Target: ferrous iron transporter FeoA-like domain-containing protein

Target sequence: MPITMIKVGETNIIKRITGNDETRRHLEHLGFVIGGNVTVVNEMAGDLIVNVKDARIALSKSMANRIMV

Starting binder sequence: SEEARRLRLDVTAIDEEGREIPETYYVRFDKGIVKFVRELIEKLSKYGLIIIEIRAGGKSLTVVLPKEVSVEEKIKKLLRAMEWFVEEVEKAQ

Folding the sequences together gives this model.
């Protein structure tokens, strides 16, 4: 399921990242890797702030939907 | 605090070939910030992926703005993220 469906404070393991190769490459560079942890820190009007590898990343809902847990 | 309101923005615009076009801005989070963000996003609207690292007070937040998000929504999302970030920096006191 996409990360947009997990609750604030929950940690999940990334199973897949969808989208074109360039988008996936940049998400991977930011720390979103298959088998890696992602934690939802906050939600603002459907957008998420997440923690990956000790970095805080703000994702639009559409971008967060590409991260499958 | 005044320090939390001085932001460094490390902006990377990424074209469809994956080339990164980096720029750095120093801005104050004040009444002029809406105009600044609008002008910035409008300038960058032709690129596919926009990545903005916001830095202040030794903390950072990275904002990812994909091509399919409209210009007006990109502006709103960045402003909300900047507001949240300033509050987080102020709380870290």
């Amino acid at each position: 399921m996409p990360i947009t469906m997990i609750k604030v404070g929950e940690t999940n393991i990334i199973k897949r990242i969808t989208g074109n190769d360039e988008t996936r490459r940049h998400l991977e560079h930011l720390g979103f890797v298959i088998g890696g942890n992602v934690t939802v820190v906050n939600e603002m009007a459907g957008d998420l702030i997440v923690n990956v590898k000790d970095a805080r990343i703000a994702l639009s809902k559409s971008m967060a939907n590409r991260i499958m847990v | 605090s005044e320090e939390a309101r001085r932001l460094r923005l490390d902006v990377t615009a990424i074209d469809e070939e994956g080339r990164e076009i980096p720029e750095t801005y120093y801005v104050r989070f004040d009444k002029g910030i809406v105009k600044f963000v609008r002008e910035l996003i409008e300038k960058l609207s032709k690129y596919g992926l926009i990545i903005i690292e916001i830095r202040a007070g030794g903390k950072s937040l990275t904002v990812v703005l994909p091509k399919e998000v409209s210009v007006e929504e990109k502006i709103k999302k960045l402003l909300r993220a900047m507001e949240w970030f300033v509050e987080e920096v102020e709380k870290a006191q």

All structures and binding effects described here are inferred by computation, not observed in experiments.

## Variant 1: E17R/K77R

The starting binder is the first template. Its loop residue E17 has no stable target contact, while K77 in helix 3 lies against target D47 and S60, forming a salt bridge with D47. What does arginine at both positions do?

Prediction: The pair strongly destabilizes the complex, and no reliable binding pose emerges. Arginine keeps the charge at 77 but may fit poorly there, although E17R could also be responsible.

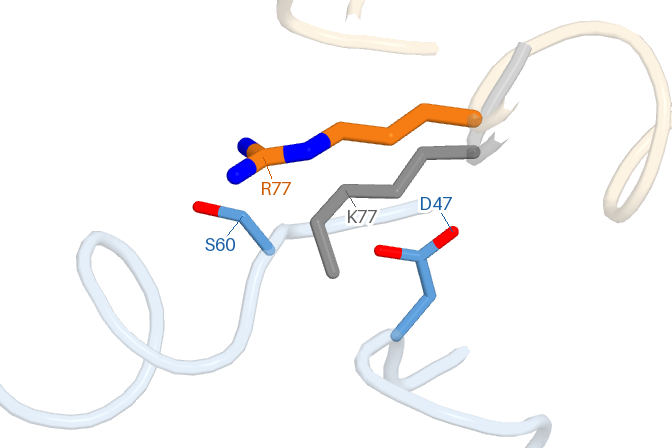
K77R beside target D47 and S60, with the old side chain gray, the new one orange and target residues blue. Only one of the repeated predictions is pictured each time, with dashes for its possible hydrogen bonds; only those that persist from model to model count as bonds in the text.

## Variant 2: E88I

Binder E88, in helix 3, only grazes target R56. How does isoleucine compare?

Prediction: Computed binding is essentially unchanged, and the template stays. I88 makes no lasting target contact, suggesting that this position contributes little.

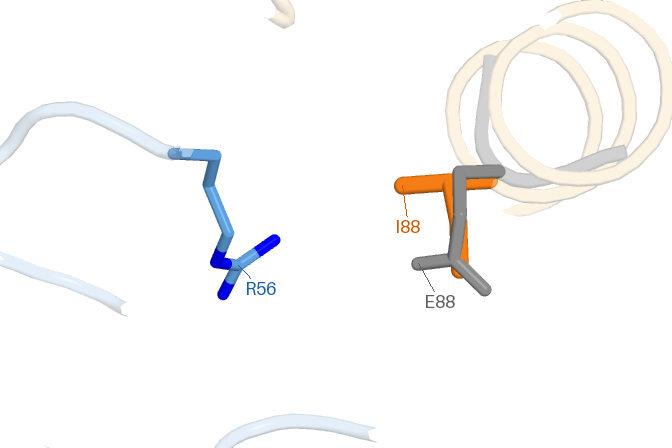
E88I near target R56.

## Variant 3: L61G

In binder strand 4, L61 rests against target R56 and I57. What follows from removing its side chain?

Prediction: The calculation strongly disfavors the edit and cannot place the binder reliably. Glycine probably costs hydrophobic packing and makes the strand more flexible.

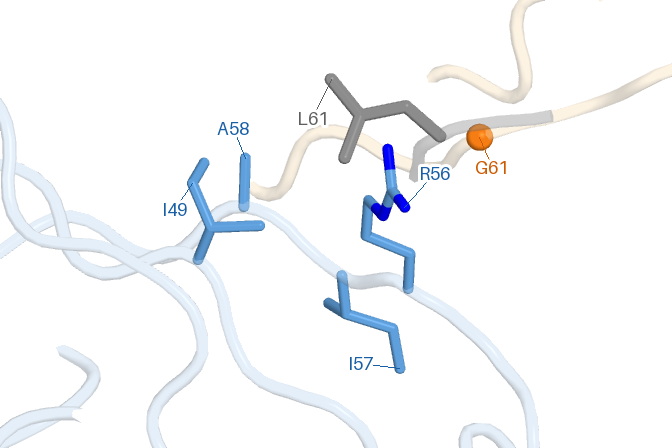
L61G with target I49, R56, I57 and A58.

## Variant 4: I14F/I51L/W84H

Binder I14 in strand 1 and I51 in strand 3 both touch target H26, while W84 in helix 3 covers target M44 and I49. How do the three replacements fare together?

Prediction: Predicted affinity falls steeply, leaving the pose uncertain. The smaller, more polar histidine may cover the hydrophobic patch poorly, but its effect cannot be separated from the reshaping near H26.

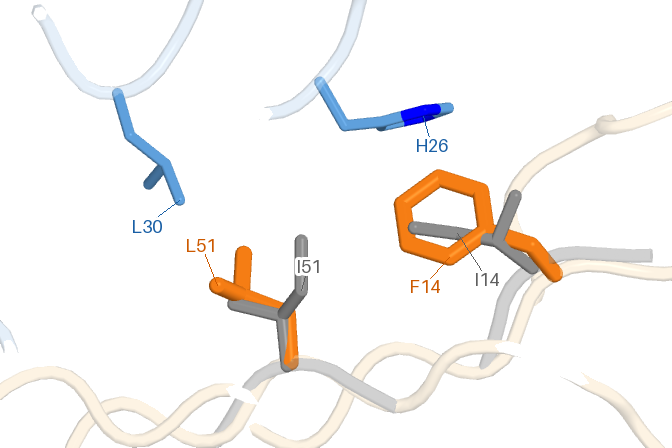
I14F/I51L, overlaid on the template's pose, with target H26 and L30.

## Variant 5: V69L

Binder loop residue V69 just brushes target S60. What does the longer leucine do?

Prediction: Computed binding goes up sharply, and this variant becomes the template. L69 still only skims S60, so the contacts do not explain the gain.

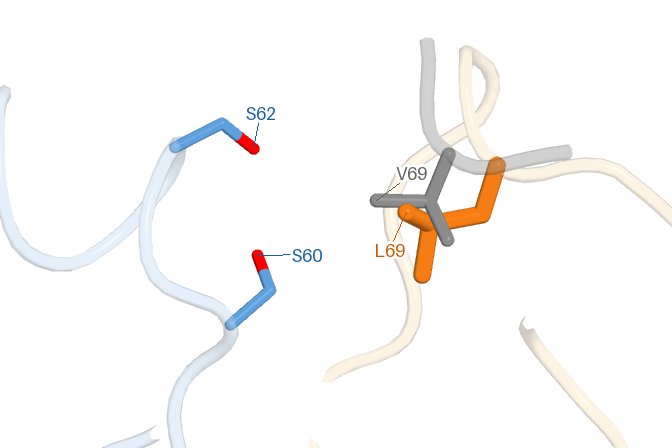
V69L near target S60 and S62.

## Variant 6: V64I

V64 in binder strand 4 shares a backbone hydrogen bond with target A58 and nestles against target L59 and M63. What is the effect of one more carbon?

Prediction: The edit is predicted to destabilize the complex severely, with no dependable pose. Isoleucine may be hard to accommodate in this particular template, but there are no contacts to confirm that.

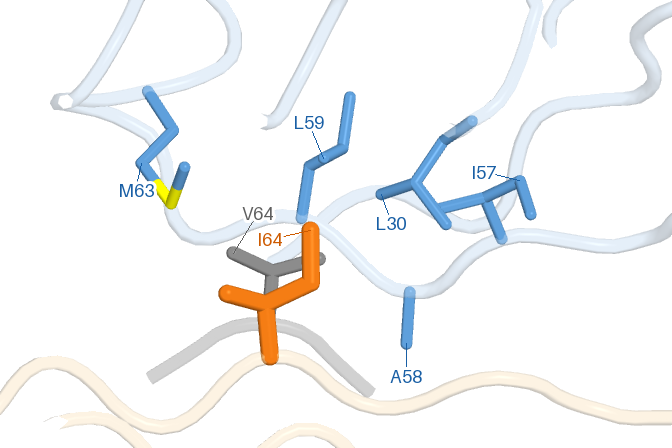
V64I among target L30, I57, A58, L59 and M63.

## Variant 7: E20Q/K77L

Binder loop residue E20 hydrogen-bonds to target H26, and binder K77 touches target S60 and forms its salt bridge with D47. What happens when both binder charges are removed?

Prediction: Predicted affinity rises, and both edits enter the template. Q20 has no persistent contact, while L77 touches target D47, S60 and now L59. Binder L69 settles against target S60 and binder R80 against target M44, while binder I14 and W84 let go of H26 and M44, respectively. Hydrophobic packing may more than repay the lost salt bridge, though neither edit is tested alone.

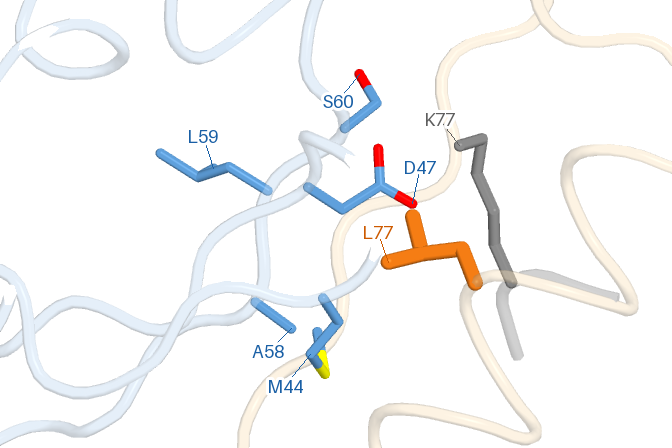
K77L with target M44, D47, A58, L59 and S60.

## Variant 8: Q20E/I21R

Neither Q20 nor I21, neighbors in a binder loop, holds a contact with the target. Does charging them matter?

Prediction: The calculation shows no real preference, so the template is kept. E20 and R21 also fail to engage the target, which probably explains the indifference.

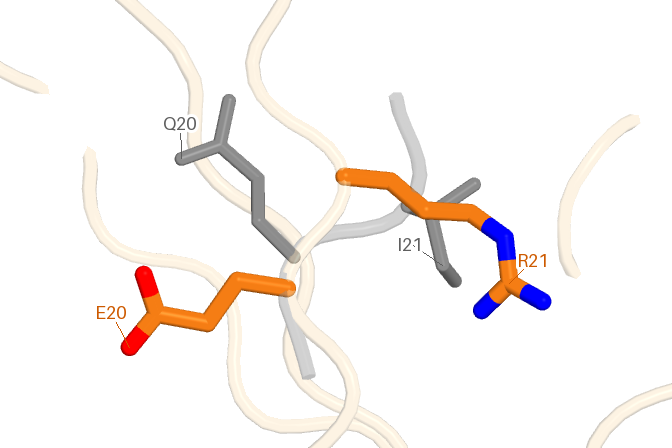
Q20E/I21R, with no target residue close enough to be drawn.

## Variant 9: V64I

In the template that now carries Q20 and L77, V64 touches target L59 and bonds to the backbone of target A58. How does isoleucine fare in this setting?

Prediction: Predicted affinity holds about level, and V64 stays. I64 keeps the backbone bond and reaches target L30, I57, L59 and M63, without benefit from the wider contact. The contrast with variant 6 suggests that E20Q/K77L makes the interface more tolerant of this edit.

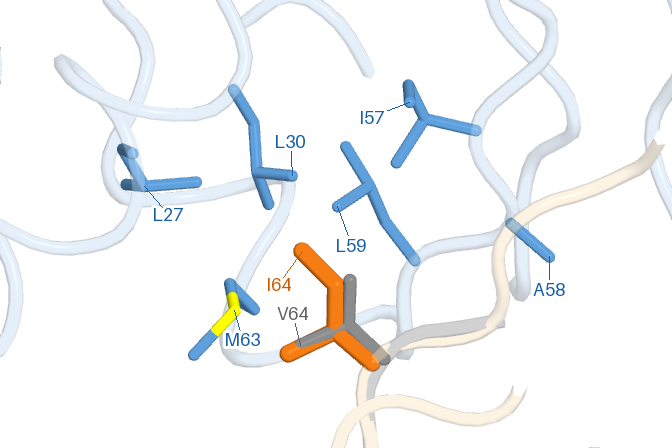
V64I among target L27, L30, I57, A58, L59 and M63.

## Variant 10: A13L/G32S/T62M

Binder A13 in strand 1 and G32 in helix 2 lack stable target contacts. T62 in strand 4 pairs with the backbone of target R56 and A58 and leans on I57. What comes of editing all three?

Prediction: The combination is favored by the calculation and becomes the template. M62 keeps the backbone bonds but loses the I57 contact, and L13 and S32 do not engage the target. The contacts do not account for the gain; an effect within the binder's own fold is possible.

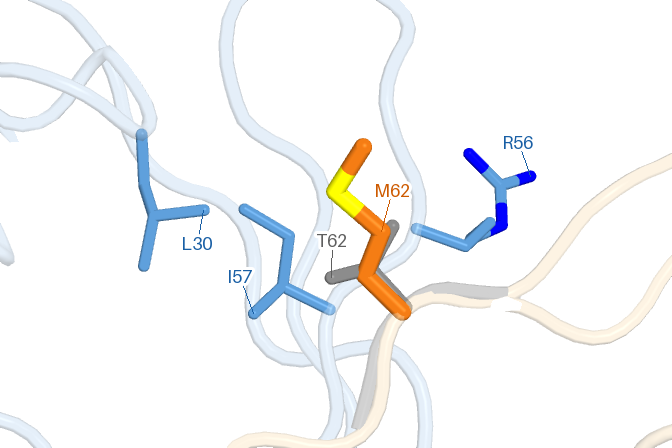
T62M beside target L30, R56 and I57.

## Variant 11: V64I/L77K/R80K

Binder V64 bonds to target A58 and touches L59 and M63. In binder helix 3, L77 meets target D47, L59 and S60, and R80 meets target M44. What does isoleucine do alongside two lysines?

Prediction: Computed binding goes down sharply, and the binder finds no reliable pose. As in variant 6, I64 and K77 occur together and may be a poor pairing, although R80K could contribute.

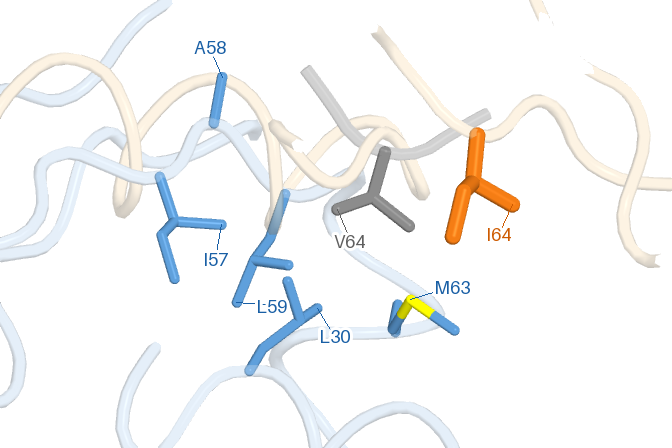
V64I, overlaid on the template's pose, with target L30, I57, A58, L59 and M63.

## Variant 12: L49Y/M62W/L77Y

Binder loop residue L49 touches target H26, binder M62 pairs with the backbone of target R56 and A58, and binder L77 sits against target D47, L59 and S60. How are three aromatic rings received?

Prediction: They are heavily disfavored by the calculation. All three positions keep their contacts, while Y49 adds target M63, W62 adds target I57, and Y77 hydrogen-bonds to the backbone of target A58 and S60. Binder P66, E68 and R80 gain contacts with target S60, S62 and A45, respectively, but binder L69 leaves S60. The added bulk may shift the interface into a poorer fit.

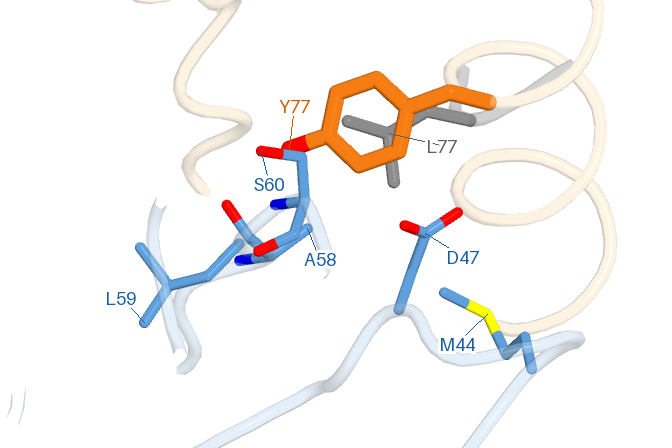
L77Y with target M44, D47, A58, L59 and S60.

## Variant 13: L77Y

The template's L77 still lies against target D47, L59 and S60. What does tyrosine do by itself?

Prediction: Predicted affinity falls far below the template's. Y77 keeps those contacts and again bonds to the backbone of target A58 and S60. Binder R80 gains a salt bridge with target D47, while binder L69 again loses S60. The ring may be too large for this site, and burying its hydroxyl may cost more than the new hydrogen bonds return. This edit could be enough to explain variant 12.

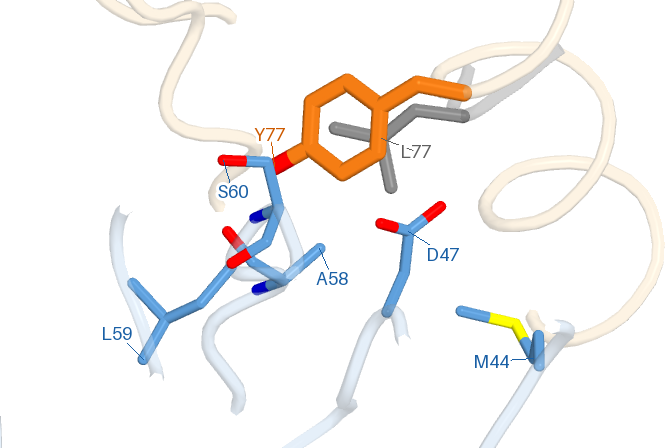
L77Y as a single edit, with target M44, D47, A58, L59 and S60.

## Variant 14: E16D/L61I/L77F

Binder loop residue E16 lies near the like charge of target E22. Binder L61 touches target I49, R56 and I57, and binder L77 touches target D47, L59 and S60. What results from a shorter acid, a shifted branch and a ring without a hydroxyl?

Prediction: Computed binding goes down. D16 remains near E22 and adds a backbone hydrogen bond with target H26. I61 loses I57, F77 adds target A58, and binder R80 forms a salt bridge with D47. Reduced packing at 61 or crowding at 77 could each underlie the decline.

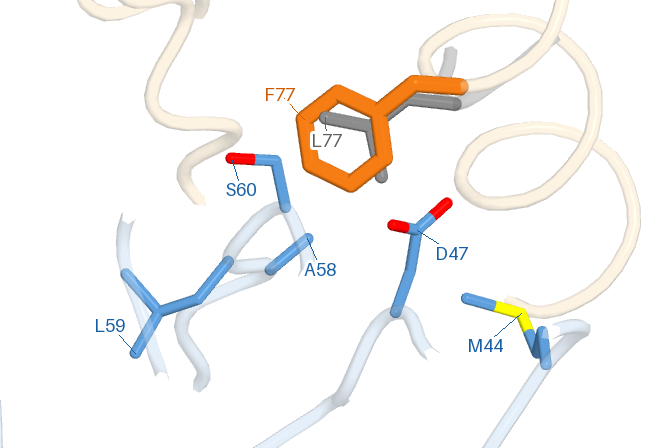
L77F with target M44, D47, A58, L59 and S60.

## Variant 15: V64M/A81I/W84M

Binder V64 bonds to target A58 and touches L59 and M63. In binder helix 3, A81 scarcely reaches target M44, I49 and A58, while W84 covers target V41, N42 and I49. What does redistributing this hydrophobic bulk do?

Prediction: The edits are predicted to destabilize the complex greatly. M64 keeps its backbone bond and M63 but trades target L59 for L27 and L30. I81 meets A58, and M84 touches M44 and I49. Binder R80 and E88 gain salt bridges with target D47 and R56, yet binder L69 loses target S60 and binder L77 loses L59. Larger residues at 64 and 81 may displace that packing, and losing the broad tryptophan ring may also matter.

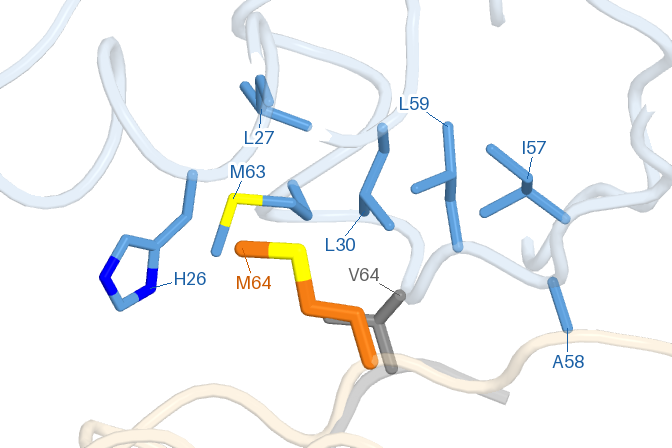
V64M among target H26, L27, L30, I57, A58, L59 and M63.

## Variant 16: E16Y/R80V

Binder E16 sits close to the negative charge of target E22, and binder R80 rests on target M44. How do uncharged replacements compare?

Prediction: The calculation disfavors the pair, and the template stands. Y16 removes the like-charge pairing but makes no lasting contact, while V80 still touches M44. Valine suits helices poorly and gives up a positive charge near target D47, which may explain the loss, but neither edit is isolated.

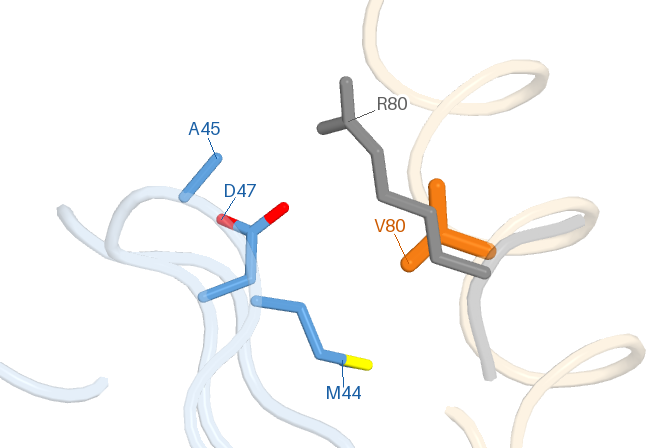
R80V near target M44, A45 and D47.

## The final design

The best design is variant 10, which carries A13L/E20Q/G32S/T62M/V69L/K77L. Its predicted affinity is far above the starting binder's, and its interface is modelled with confidence.

Final sequence: SEEARRLRLDVTLIDEEGRQIPETYYVRFDKSIVKFVRELIEKLSKYGLIIIEIRAGGKSLMVVLPKELSVEEKIKLLLRAMEWFVEEVEKAQ

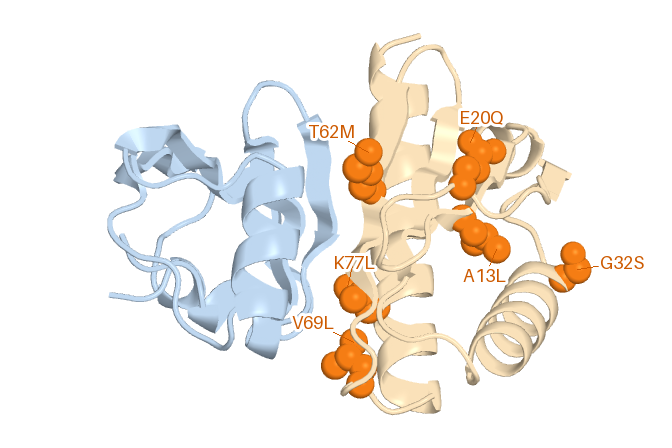
The final complex, with the target pale blue, the binder pale orange and side chains that differ from the start as orange spheres.

## What this target wants

The predictions favor a binder strand that pairs with the backbone of target R56 and A58 through positions 62 and 64, surrounded by hydrophobic packing. Binder L61 covers target I49, R56 and I57, V63 meets A58, and a compact V64 fits against L59 and M63. Binder L49 and I51 extend the interface to H26 and L30 on a target helix.

The favored design also has leucine at binder 69, the only single edit with a large predicted gain, and at 77, against target D47, L59 and S60. It keeps a long R80 on target M44 and a broad W84 on target V41, N42 and I49, though these two are only edited in combination.

The calculations argue against glycine at 61 and tyrosine at 77 and, less directly, against phenylalanine at 77 and larger residues at 64, especially alongside K77. Extra hydrogen bonds and salt bridges do not raise predicted affinity in the variants where binder L69 loses its contact with target S60.